An alanine on a helix of the target lies at the heart of this site, its small side chain ringed by residues of a nanobody. The target is a NarX-like N-terminal domain-containing protein from Oceanospirillales, and the sequence may be just one domain of it.

Target sequence: MSFRWLVPFLLLFQGSLAWGVTQDDVYAMKRHVFHIVSAFHIITLEAGDQPAIDRLDEKLADAEALLETLEVKEDSVIAEDMQTLKAFWPRFKEHALANDIQDNGYTNAYAIVDINKRRDDMIELLDAIETKVLALYEEEPLRIRLLQLSVEMEQLTMAYLLLSTMVGGAEGIYTGDNNVESTDAMAAAFGQRLRTLIEQARDSDTIGNESLEKGPFSRLADHFRASCLIFR

Starting nanobody: QVQLQESGGGLVQAGGSLRLSCAASGSITRKDIMGWYRQAPGKQREFVAISGDKETYYAGSVKGRFTISRDNAKNTVYLQMNSLEPEDTAVYYCNVVKNKRRYWGQGTQVTVSA

In silico complex, binder last:
């Protein structure tokens, strides 16, 4: 009897041409990428304190654990994309571990540029996989938009953490398009999308009461509401 | 926003062929994924085929019998269905994934008689 509650869940994934990579997996990997880059910046903000370094190692381990579970059949439409992603991971990890603040007393601007470039490379690969996985599986539209907003929230958090490392002048300018104006614009757009999603979820019976009151939807809305107060 | 209109459905005898078309109202680029799903009576909608820029992918039940193609200049995707079987009887839906959003057509009925 202990296996019956797992079997219905597994059958849903097996029946949808799942290759060990689901929509949830793609969005979790995207969140992991942003969490790792955020942890890189927190090391800077905490002046290389060992607990901050340990959190980065934990985030890397979490992402590697997920990546190792993603099985891809050779003839899958995402097989080449997944192979490229897994082959690229060591380079992303190398640059995520390259915050040199303990050696230098500050984080080298090239280390920041490098991790930002490797982040963009990872997200580009994951965007290609996301588009194909969205085309392969029919999921509840409001659920998918919630997952997409969860990724955007982590990206927004990372962007403001990067801005916070730009104390003391010009060295932070090496970050390309990540400035106050563009980040504030991203936050405003996120807020509009979240308000629209909340209204759609309230008027719809496609998301149960748990999604509105106690689930991931409620947690995302609370997180953004608190962040809006901070960013004001 | 993308609006999709399928055409080309109808009644055909087993072993016959049909060609479905789906025209999109908005601009479709090489990065967008176009595809086909189907829903038989009393069953859940199931994947049939997708076309990306250079990639195609088919459900196992239709591989070798169905061919997806697209004409990006016309914002149109096609499904050539050969060697049709009664089990292929369904409403066929056009599908596009654009800007991380999925869009559906209204569907076209395909009926395969024995």
């Amino acid at each position: 009897m202990s296996f019956r509650w797992l079997v219905p869940f597994l059958l849903l994934f097996q029946g949808s041409l799942a290759w060990g990579v689901t929509q949830d997996d793609v969005y979790a990997m995207k969140r992991h990428v942003f969490h790792i880059v955020s942890a890189f910046h927190i090391i800077t903000l905490e002046a290389g304190d060992q607990p901050a370094i340990d959190r980065l190692d934990e985030k890397l381990a979490d992402a590697e654990a997920l990546l190792e579970t993603l099985e891809v059949k050779e003839d899958s439409v995402i097989a080449e994309d997944m192979q490229t992603l897994k082959a690229f991971w060591p380079r992303f990890k190398e640059h995520a571990l390259a915050n040199d603040i303990q050696d230098n007393g500050y984080t080298n601007a090239y280390a920041i540029v490098d991790i930002n470039k490797r982040r963009d490379d990872m997200i580009e690969l994951l965007d290609a996989i996301e588009t194909k996985v969205l085309a392969l599986y029919e999921e509840e539209p409001l659920r998918i938009r919630l997952l997409q907003l969860s990724v955007e929230m982590e990206q927004l958090t990372m962007a403001y953490l990067l801005l916070s490392t730009m104390v003391g002048g010009a060295e932070g300018i090496y970050t390309g398009d990540n400035n106050v104006e563009s980040t504030d614009a991203m936050a405003a757009a996120f807020g509009q999308r979240l308000r629209t999603l909340i209204e759609q979820a309230r008027d719809s019976d496609t998301i149960g009461n748990e999604s509105l009151e106690k689930g991931p939807f409620s947690r995302l809305a609370d997180h953004f509401r608190a962040s809006c107060l901070i960013f004001r | 926003q993308v609006q999709l209109q399928e055409s080309g459905g109808g009644l055909v005898q087993a072993g016959g062929s049909l060609r479905l078309s789906c025209a999109a109202s908005g601009s479709i680029t090489r990065k967008d994924i176009m595809g086909w799903y189907r829903q038989a009576p009393g069953k859940q909608r199931e994947f049939v085929a997708i076309s990306g820029d250079k990639e195609t992918y088919y459900a196992g039940s239709v591989k070798g019998r169905f061919t997806i193609s697209r004409d990006n200049a016309k914002n149109t995707v096609y499904l050539q269905m050969n060697s049709l079987e009664p089990e292929d009887t369904a409403v066929y839906y056009c599908n596009v994934v654009k800007n991380k959003r999925r869009y559906w057509g209204q569907g076209t009925q395909v009926t395969v008689s024995a």

Numbering runs sequentially along each chain, with no antibody scheme applied. All structures here are models, and every effect on binding is a computed judgment of the modelled interface, not a measurement.

The alanine is target Ala135. With its neighbours Thr131, Leu134 and Leu136, it forms a largely nonpolar patch covered by binder Ile33, Phe47, Ile50 and Val97. Target Trp19 and Val77 lie in loops facing CDR2, while Asp127, Glu130, Lys132 and Glu138 offer salt bridges. Each candidate is built on the best design so far, called the reference, and compared with it.

## Candidate 1: positions 50, 101 and 102

The binder changes are Ile50 to Arg, Arg101 to Asp and Arg102 to Gln. In the reference, Ile50 of CDR2 rests on target Val77, Ala135 and Leu136. In CDR3, Arg101 sits near the like charge of target Arg145, and Arg102 hydrogen-bonds to the backbone of Leu134 and Tyr137.

Predicted binding is sharply reduced, and the starting design remains the reference. No reliable pose emerges. Forcing a charged arginine onto a nonpolar patch is a plausible cause, though the three changes cannot be separated.

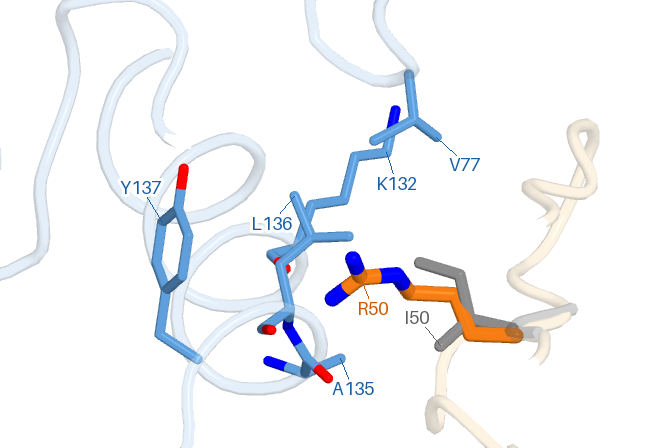
Ile50 to Arg, laid onto the reference pose, with the old side chain in gray, the new one in orange, and target residues including Val77, Ala135 and Leu136 in blue. The close-ups each come from a single predicted structure, whose polar contacts are dashed; a bond that most other predictions lack is treated as absent in the text.

## Candidate 2: position 102

Binder Arg102, the hydrogen-bond donor to the target backbone at Leu134 and Tyr137, changes to Lys.

Predicted binding is essentially unchanged, so the reference keeps its arginine. Lysine makes the same hydrogen bonds and also leans on Leu134. Either long, positive side chain seems able to reach these backbone carbonyls.

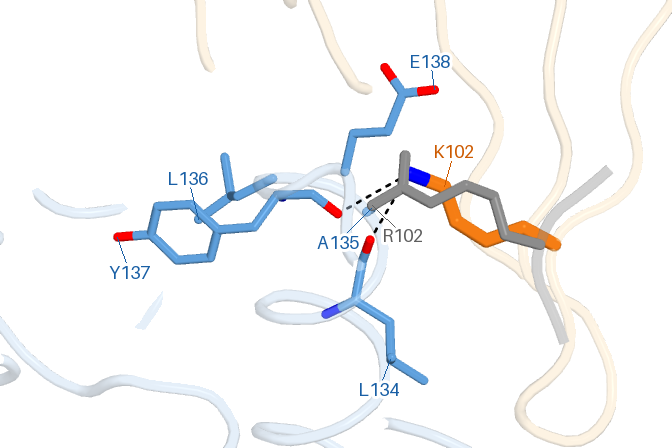
Arg102 to Lys beside the target segment from Leu134 to Glu138.

## Candidate 3: position 58

This candidate changes Tyr58 to Leu in CDR2. The tyrosine has no lasting contact with the target.

The result is a predicted gain, and Leu58 enters the reference. Leucine makes no steady contact either, and neighbouring binder Tyr57 loses its packing on target Val77. The contacts do not explain the gain.

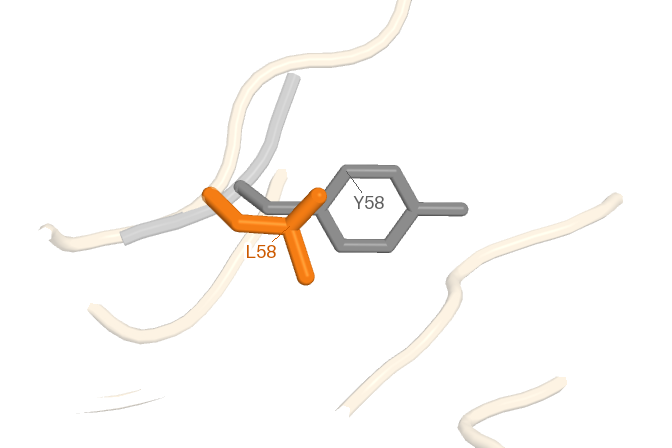
Tyr58 to Leu, with no target residue near enough to be drawn.

## Candidate 4: position 52

Gly52 to Ala adds a methyl group at another CDR2 position with no consistent target contact.

The candidate ranks far lower, and Gly52 stays. The complex cannot be modelled with confidence. Glycine allows backbone shapes and close approaches that alanine does not, so the loop may lack room for a methyl with its present neighbours.

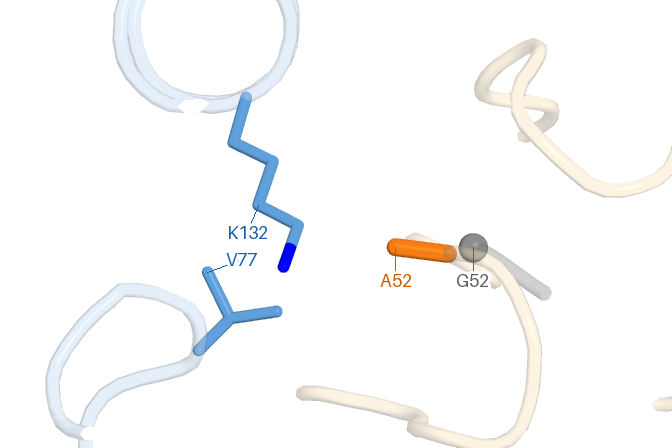
Gly52 to Ala near target Val77 and Lys132.

## Candidate 5: position 55

Here the change is Glu55 to Gly. In the reference, this CDR2 glutamate lies against target Val77 and forms a salt bridge with Lys132.

A large predicted loss follows, leaving the reference as it is. There is no dependable pose to inspect. In this version of the loop, removing the side chain probably takes away an anchor that nothing else replaces.

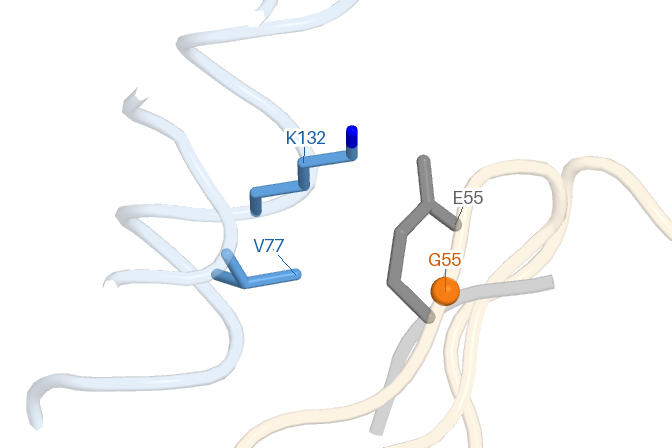
Glu55 to Gly next to target Val77 and Lys132.

## Candidate 6: positions 50, 55 and 95

The binder takes Ile50 to Leu, Glu55 to Lys and Asn95 to His. Ile50 covers target Val77, Ala135 and Leu136, Glu55 meets Val77 and Lys132, and Asn95 of CDR3 only grazes Ala135.

This combination badly underperforms in silico and is dropped. Its placement on the target is uncertain. Lys55 would bring a positive charge toward target Lys132, but the reshaped side chains near Ala135 could matter as much.

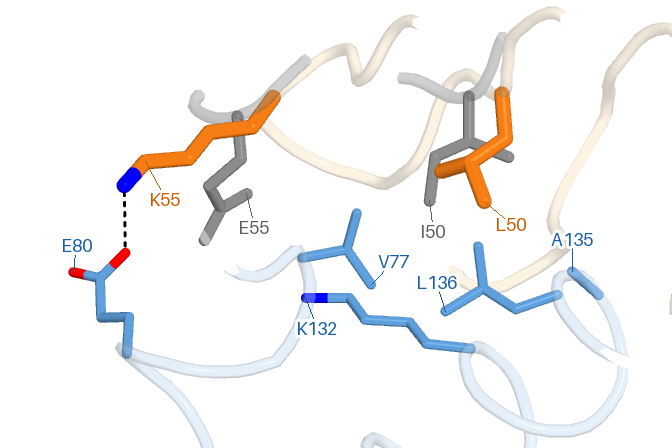
Ile50 to Leu and Glu55 to Lys, with target Val77, Glu80, Lys132, Ala135 and Leu136.

## Candidate 7: position 97

Val97 to Tyr enlarges a CDR3 residue that nestles against target Thr131, Leu134 and Ala135.

The change is expected to hurt severely, so Val97 is retained. No convincing complex forms in the model. Valine appears to fit closely against the helix, where an aromatic ring would probably push the partners apart.

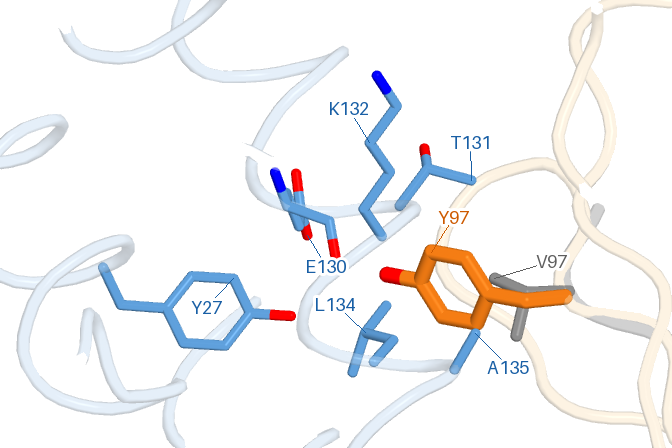
Val97 to Tyr, laid onto the reference pose, near target Thr131, Leu134 and Ala135.

## Candidate 8: positions 30, 57 and 101

This candidate combines Arg30 to Ser, Tyr57 to Phe and Arg101 to Gln. Arg30 of CDR1 has no steady target partner, Tyr57 rests on target Leu136, and Arg101 lies near target Arg145.

It ranks about level with the reference, and none of the changes is kept. Phe57 touches Val77 as well as Leu136, while Ser30 and Gln101 stay clear of the target. Removing the like-charge pair brings no net benefit here, which suggests that the repulsion is mild or that another change offsets the relief.

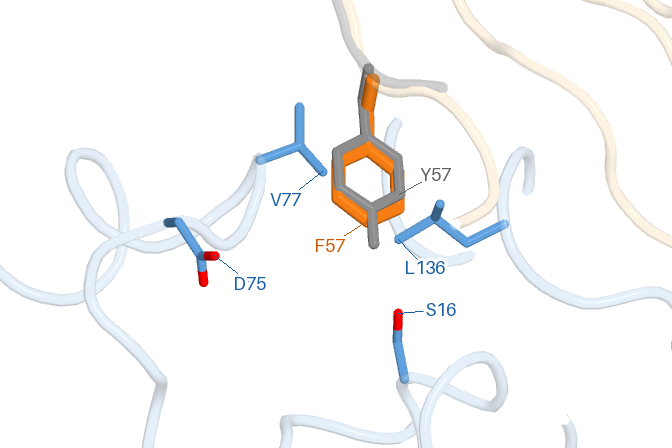
Tyr57 to Phe among target Ser16, Asp75, Val77 and Leu136.

## Candidate 9: positions 33, 97 and 102

The changes are Ile33 to Ala, Val97 to Pro and Arg102 to Phe. Ile33 of CDR1 contacts target Thr131, Lys132 and Ala135. Val97 sits on the same helix, and Arg102 bonds to the backbone at its end.

Predicted binding is greatly reduced, and the reference stands. The pose is too uncertain to read. Alanine offers less packing surface, proline constrains the loop, and phenylalanine has no side-chain hydrogen-bond donor, so any of them could contribute.

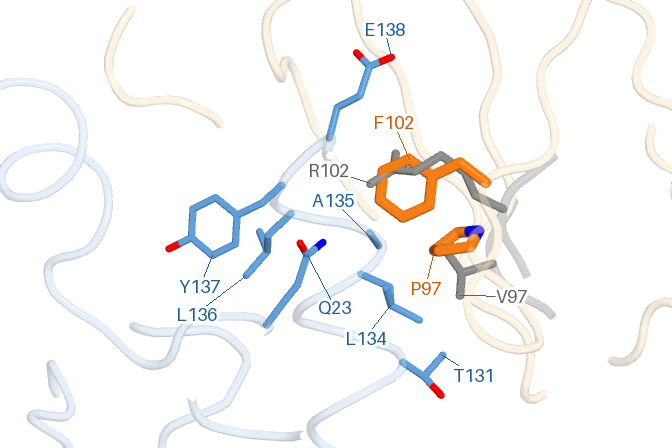
Arg102 to Phe and Val97 to Pro, laid onto the reference pose, near target Thr131 and Leu134 through Glu138.

## Candidate 10: position 102

Arg102 to Tyr is the only change, replacing the binder side chain that bonds to the backbone of target Leu134 and Tyr137.

The predicted loss is large, and arginine stays. The model settles on no trustworthy pose. Since lysine is tolerated, the position probably needs a flexible, positive donor, which a hydroxyl on a rigid ring cannot imitate.

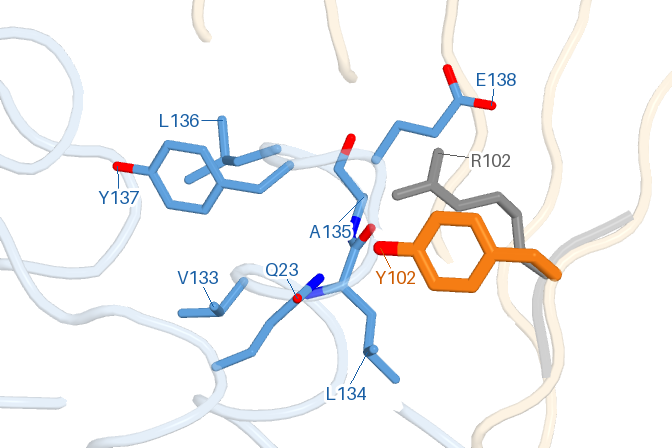
Arg102 to Tyr, laid onto the reference pose, beside target Gln23 and Val133 through Glu138.

## Candidate 11: positions 55 and 57

Glu55 to Gly is now paired with Tyr57 to Gln. In the reference, Glu55 contacts target Val77 and Lys132, and Tyr57 contacts Leu136.

Predicted binding is improved, and both changes pass into the reference. Gln57 lies against target Trp19, Val77 and Leu136 and hydrogen-bonds to the Val77 backbone, while Gly55 just brushes Val77. Binder Phe47 now reaches Trp19, and Ile50 leaves Val77.

Glu55 to Gly alone is a large predicted loss, so its effect depends on position 57. Glutamine may supply a replacement anchor, with glycine perhaps giving the loop freedom to settle around it.

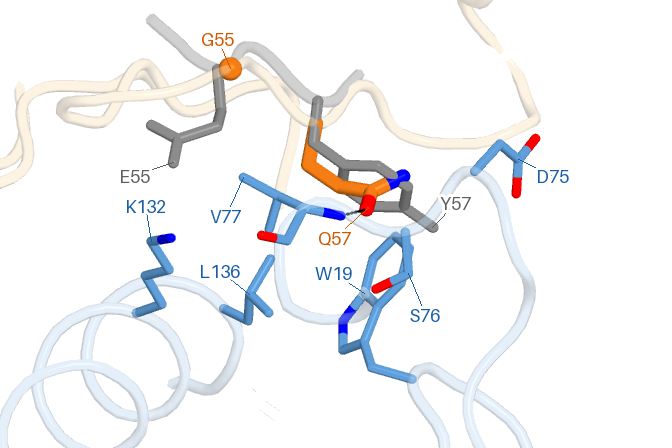
Tyr57 to Gln and Glu55 to Gly, with target Trp19, Val77, Lys132 and Leu136.

## Candidate 12: positions 33, 52 and 58

The binder takes Ile33 to Val, Gly52 to Ala and Leu58 to Phe. Ile33 touches target Thr131, Lys132 and Ala135, Gly52 has no steady contact, and Leu58 now grazes Trp19.

The candidate outperforms the reference in silico and replaces it, carrying all three changes. Val33 keeps the isoleucine's contacts, Ala52 packs against Lys132, and Phe58 still only skims Trp19. Binder Lys100 loses its salt bridge to target Glu130.

Alanine at 52, so costly in candidate 4, is now accommodated. The smaller Val33 or the earlier changes at 55 and 57 may have made room, but no single change can be credited with the gain.

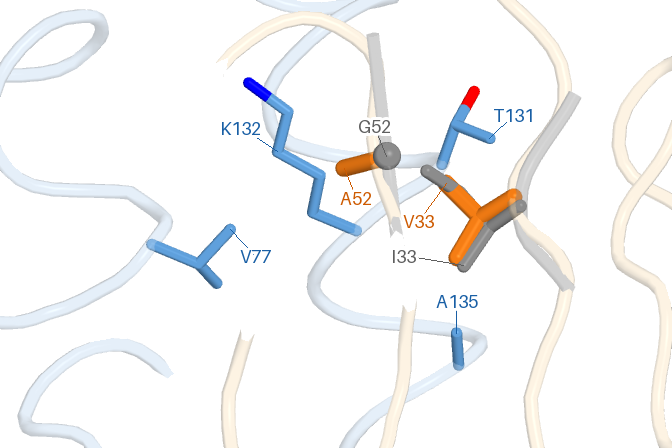
Ile33 to Val and Gly52 to Ala beside target Val77, Thr131, Lys132 and Ala135.

## Candidate 13: position 57

Gln57 to Tyr restores the starting residue. The binder's glutamine touches target Trp19, Val77 and Leu136 and bonds to the Val77 backbone.

The candidate ranks lower, so Gln57 remains. Tyrosine keeps only the Leu136 contact, and binder Phe47 loses Trp19, although Ile50 regains Val77. This single change supports glutamine in the current loop, probably because its slim side chain can both pack and place an amide against the target backbone.

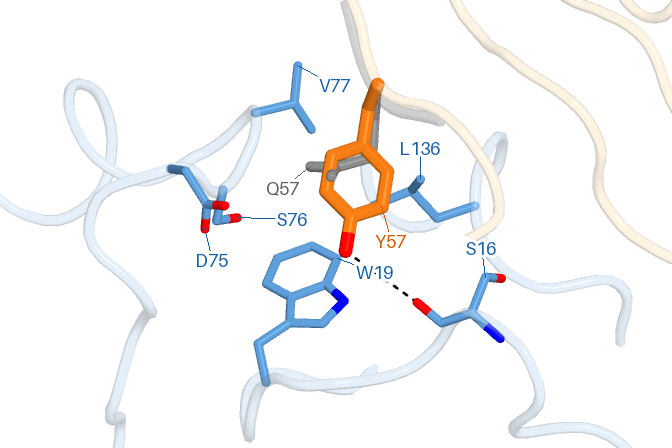
Gln57 to Tyr among target Trp19, Asp75, Ser76, Val77 and Leu136.

## Candidate 14: positions 50, 52 and 97

The changes are Ile50 to Trp, Ala52 to Glu and Val97 to Asn. Ile50 rests on target Ala135 and Leu136, Ala52 on Lys132, and Val97 on Thr131, Leu134 and Ala135.

Together they are expected to hurt greatly, and the reference is kept. No credible pose results. Glutamate could in principle pair with Lys132, but added bulk at 50 and 52 and a polar group at 97 probably suit this close, nonpolar fit poorly. Their separate effects are unknown.

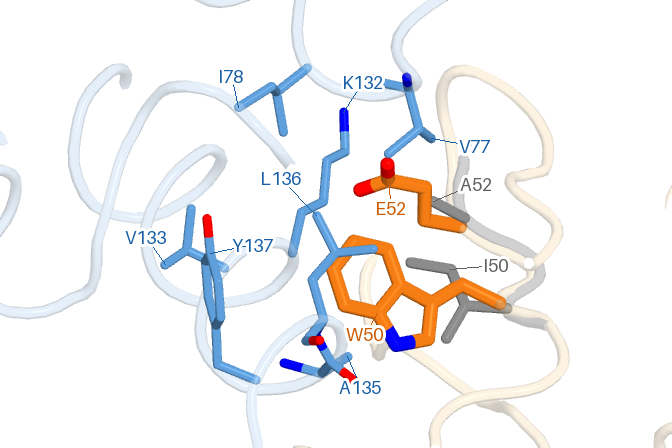
Ile50 to Trp and Ala52 to Glu, laid onto the reference pose, near target Val77, Lys132, Ala135 and Leu136.

## The resulting design

Candidate 12 is the best overall. It differs from the start by Ile33 to Val, Gly52 to Ala, Glu55 to Gly, Tyr57 to Gln and Tyr58 to Phe. It ranks far higher than the start in silico, with a confidently modelled interface.

Final nanobody: QVQLQESGGGLVQAGGSLRLSCAASGSITRKDVMGWYRQAPGKQREFVAISADKGTQFAGSVKGRFTISRDNAKNTVYLQMNSLEPEDTAVYYCNVVKNKRRYWGQGTQVTVSA

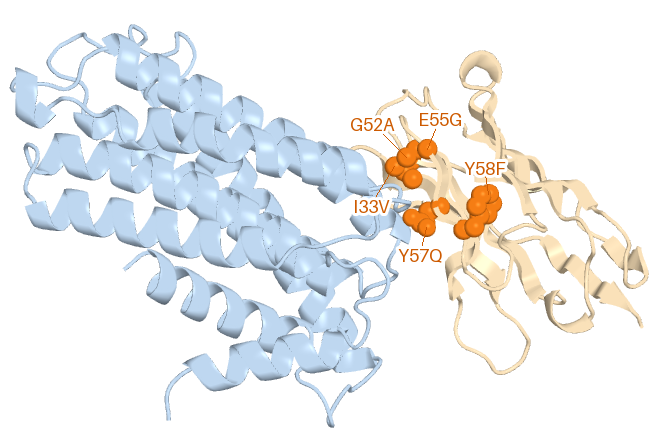
The whole final complex, with the target in pale blue, the binder in pale orange, and the side chains that differ from the start as orange spheres.

## What this target wants from a binder

The predictions favor compact nonpolar side chains around target Ala135, here binder Val33, Ile50 and Val97. They favor Arg or Lys at 102 for the backbone of Leu134 and Tyr137. At 57 they favor glutamine, which packs among Trp19, Val77 and Leu136 and bonds to the Val77 backbone, in a loop that also carries Gly55 and Ala52.

Positions that no candidate varies complete the modelled interface. Binder Tyr37 bonds to the target backbone from Ala135 to Tyr137, Phe47 covers Trp19 and Leu136, and Trp104 rests on Glu138. Salt bridges join binder Arg45, Asp53, Lys54, Lys63 and Lys100 to target Glu138, Lys132, Glu80, Asp75 and Asp127, respectively.

The predictions disfavor tyrosine at 97 or 102 and, less certainly because other changes accompany them, charge or bulk at 50. They also disfavor Gly55 or Ala52 introduced alone into the earlier loop, so CDR2 changes are best judged together with their neighbours.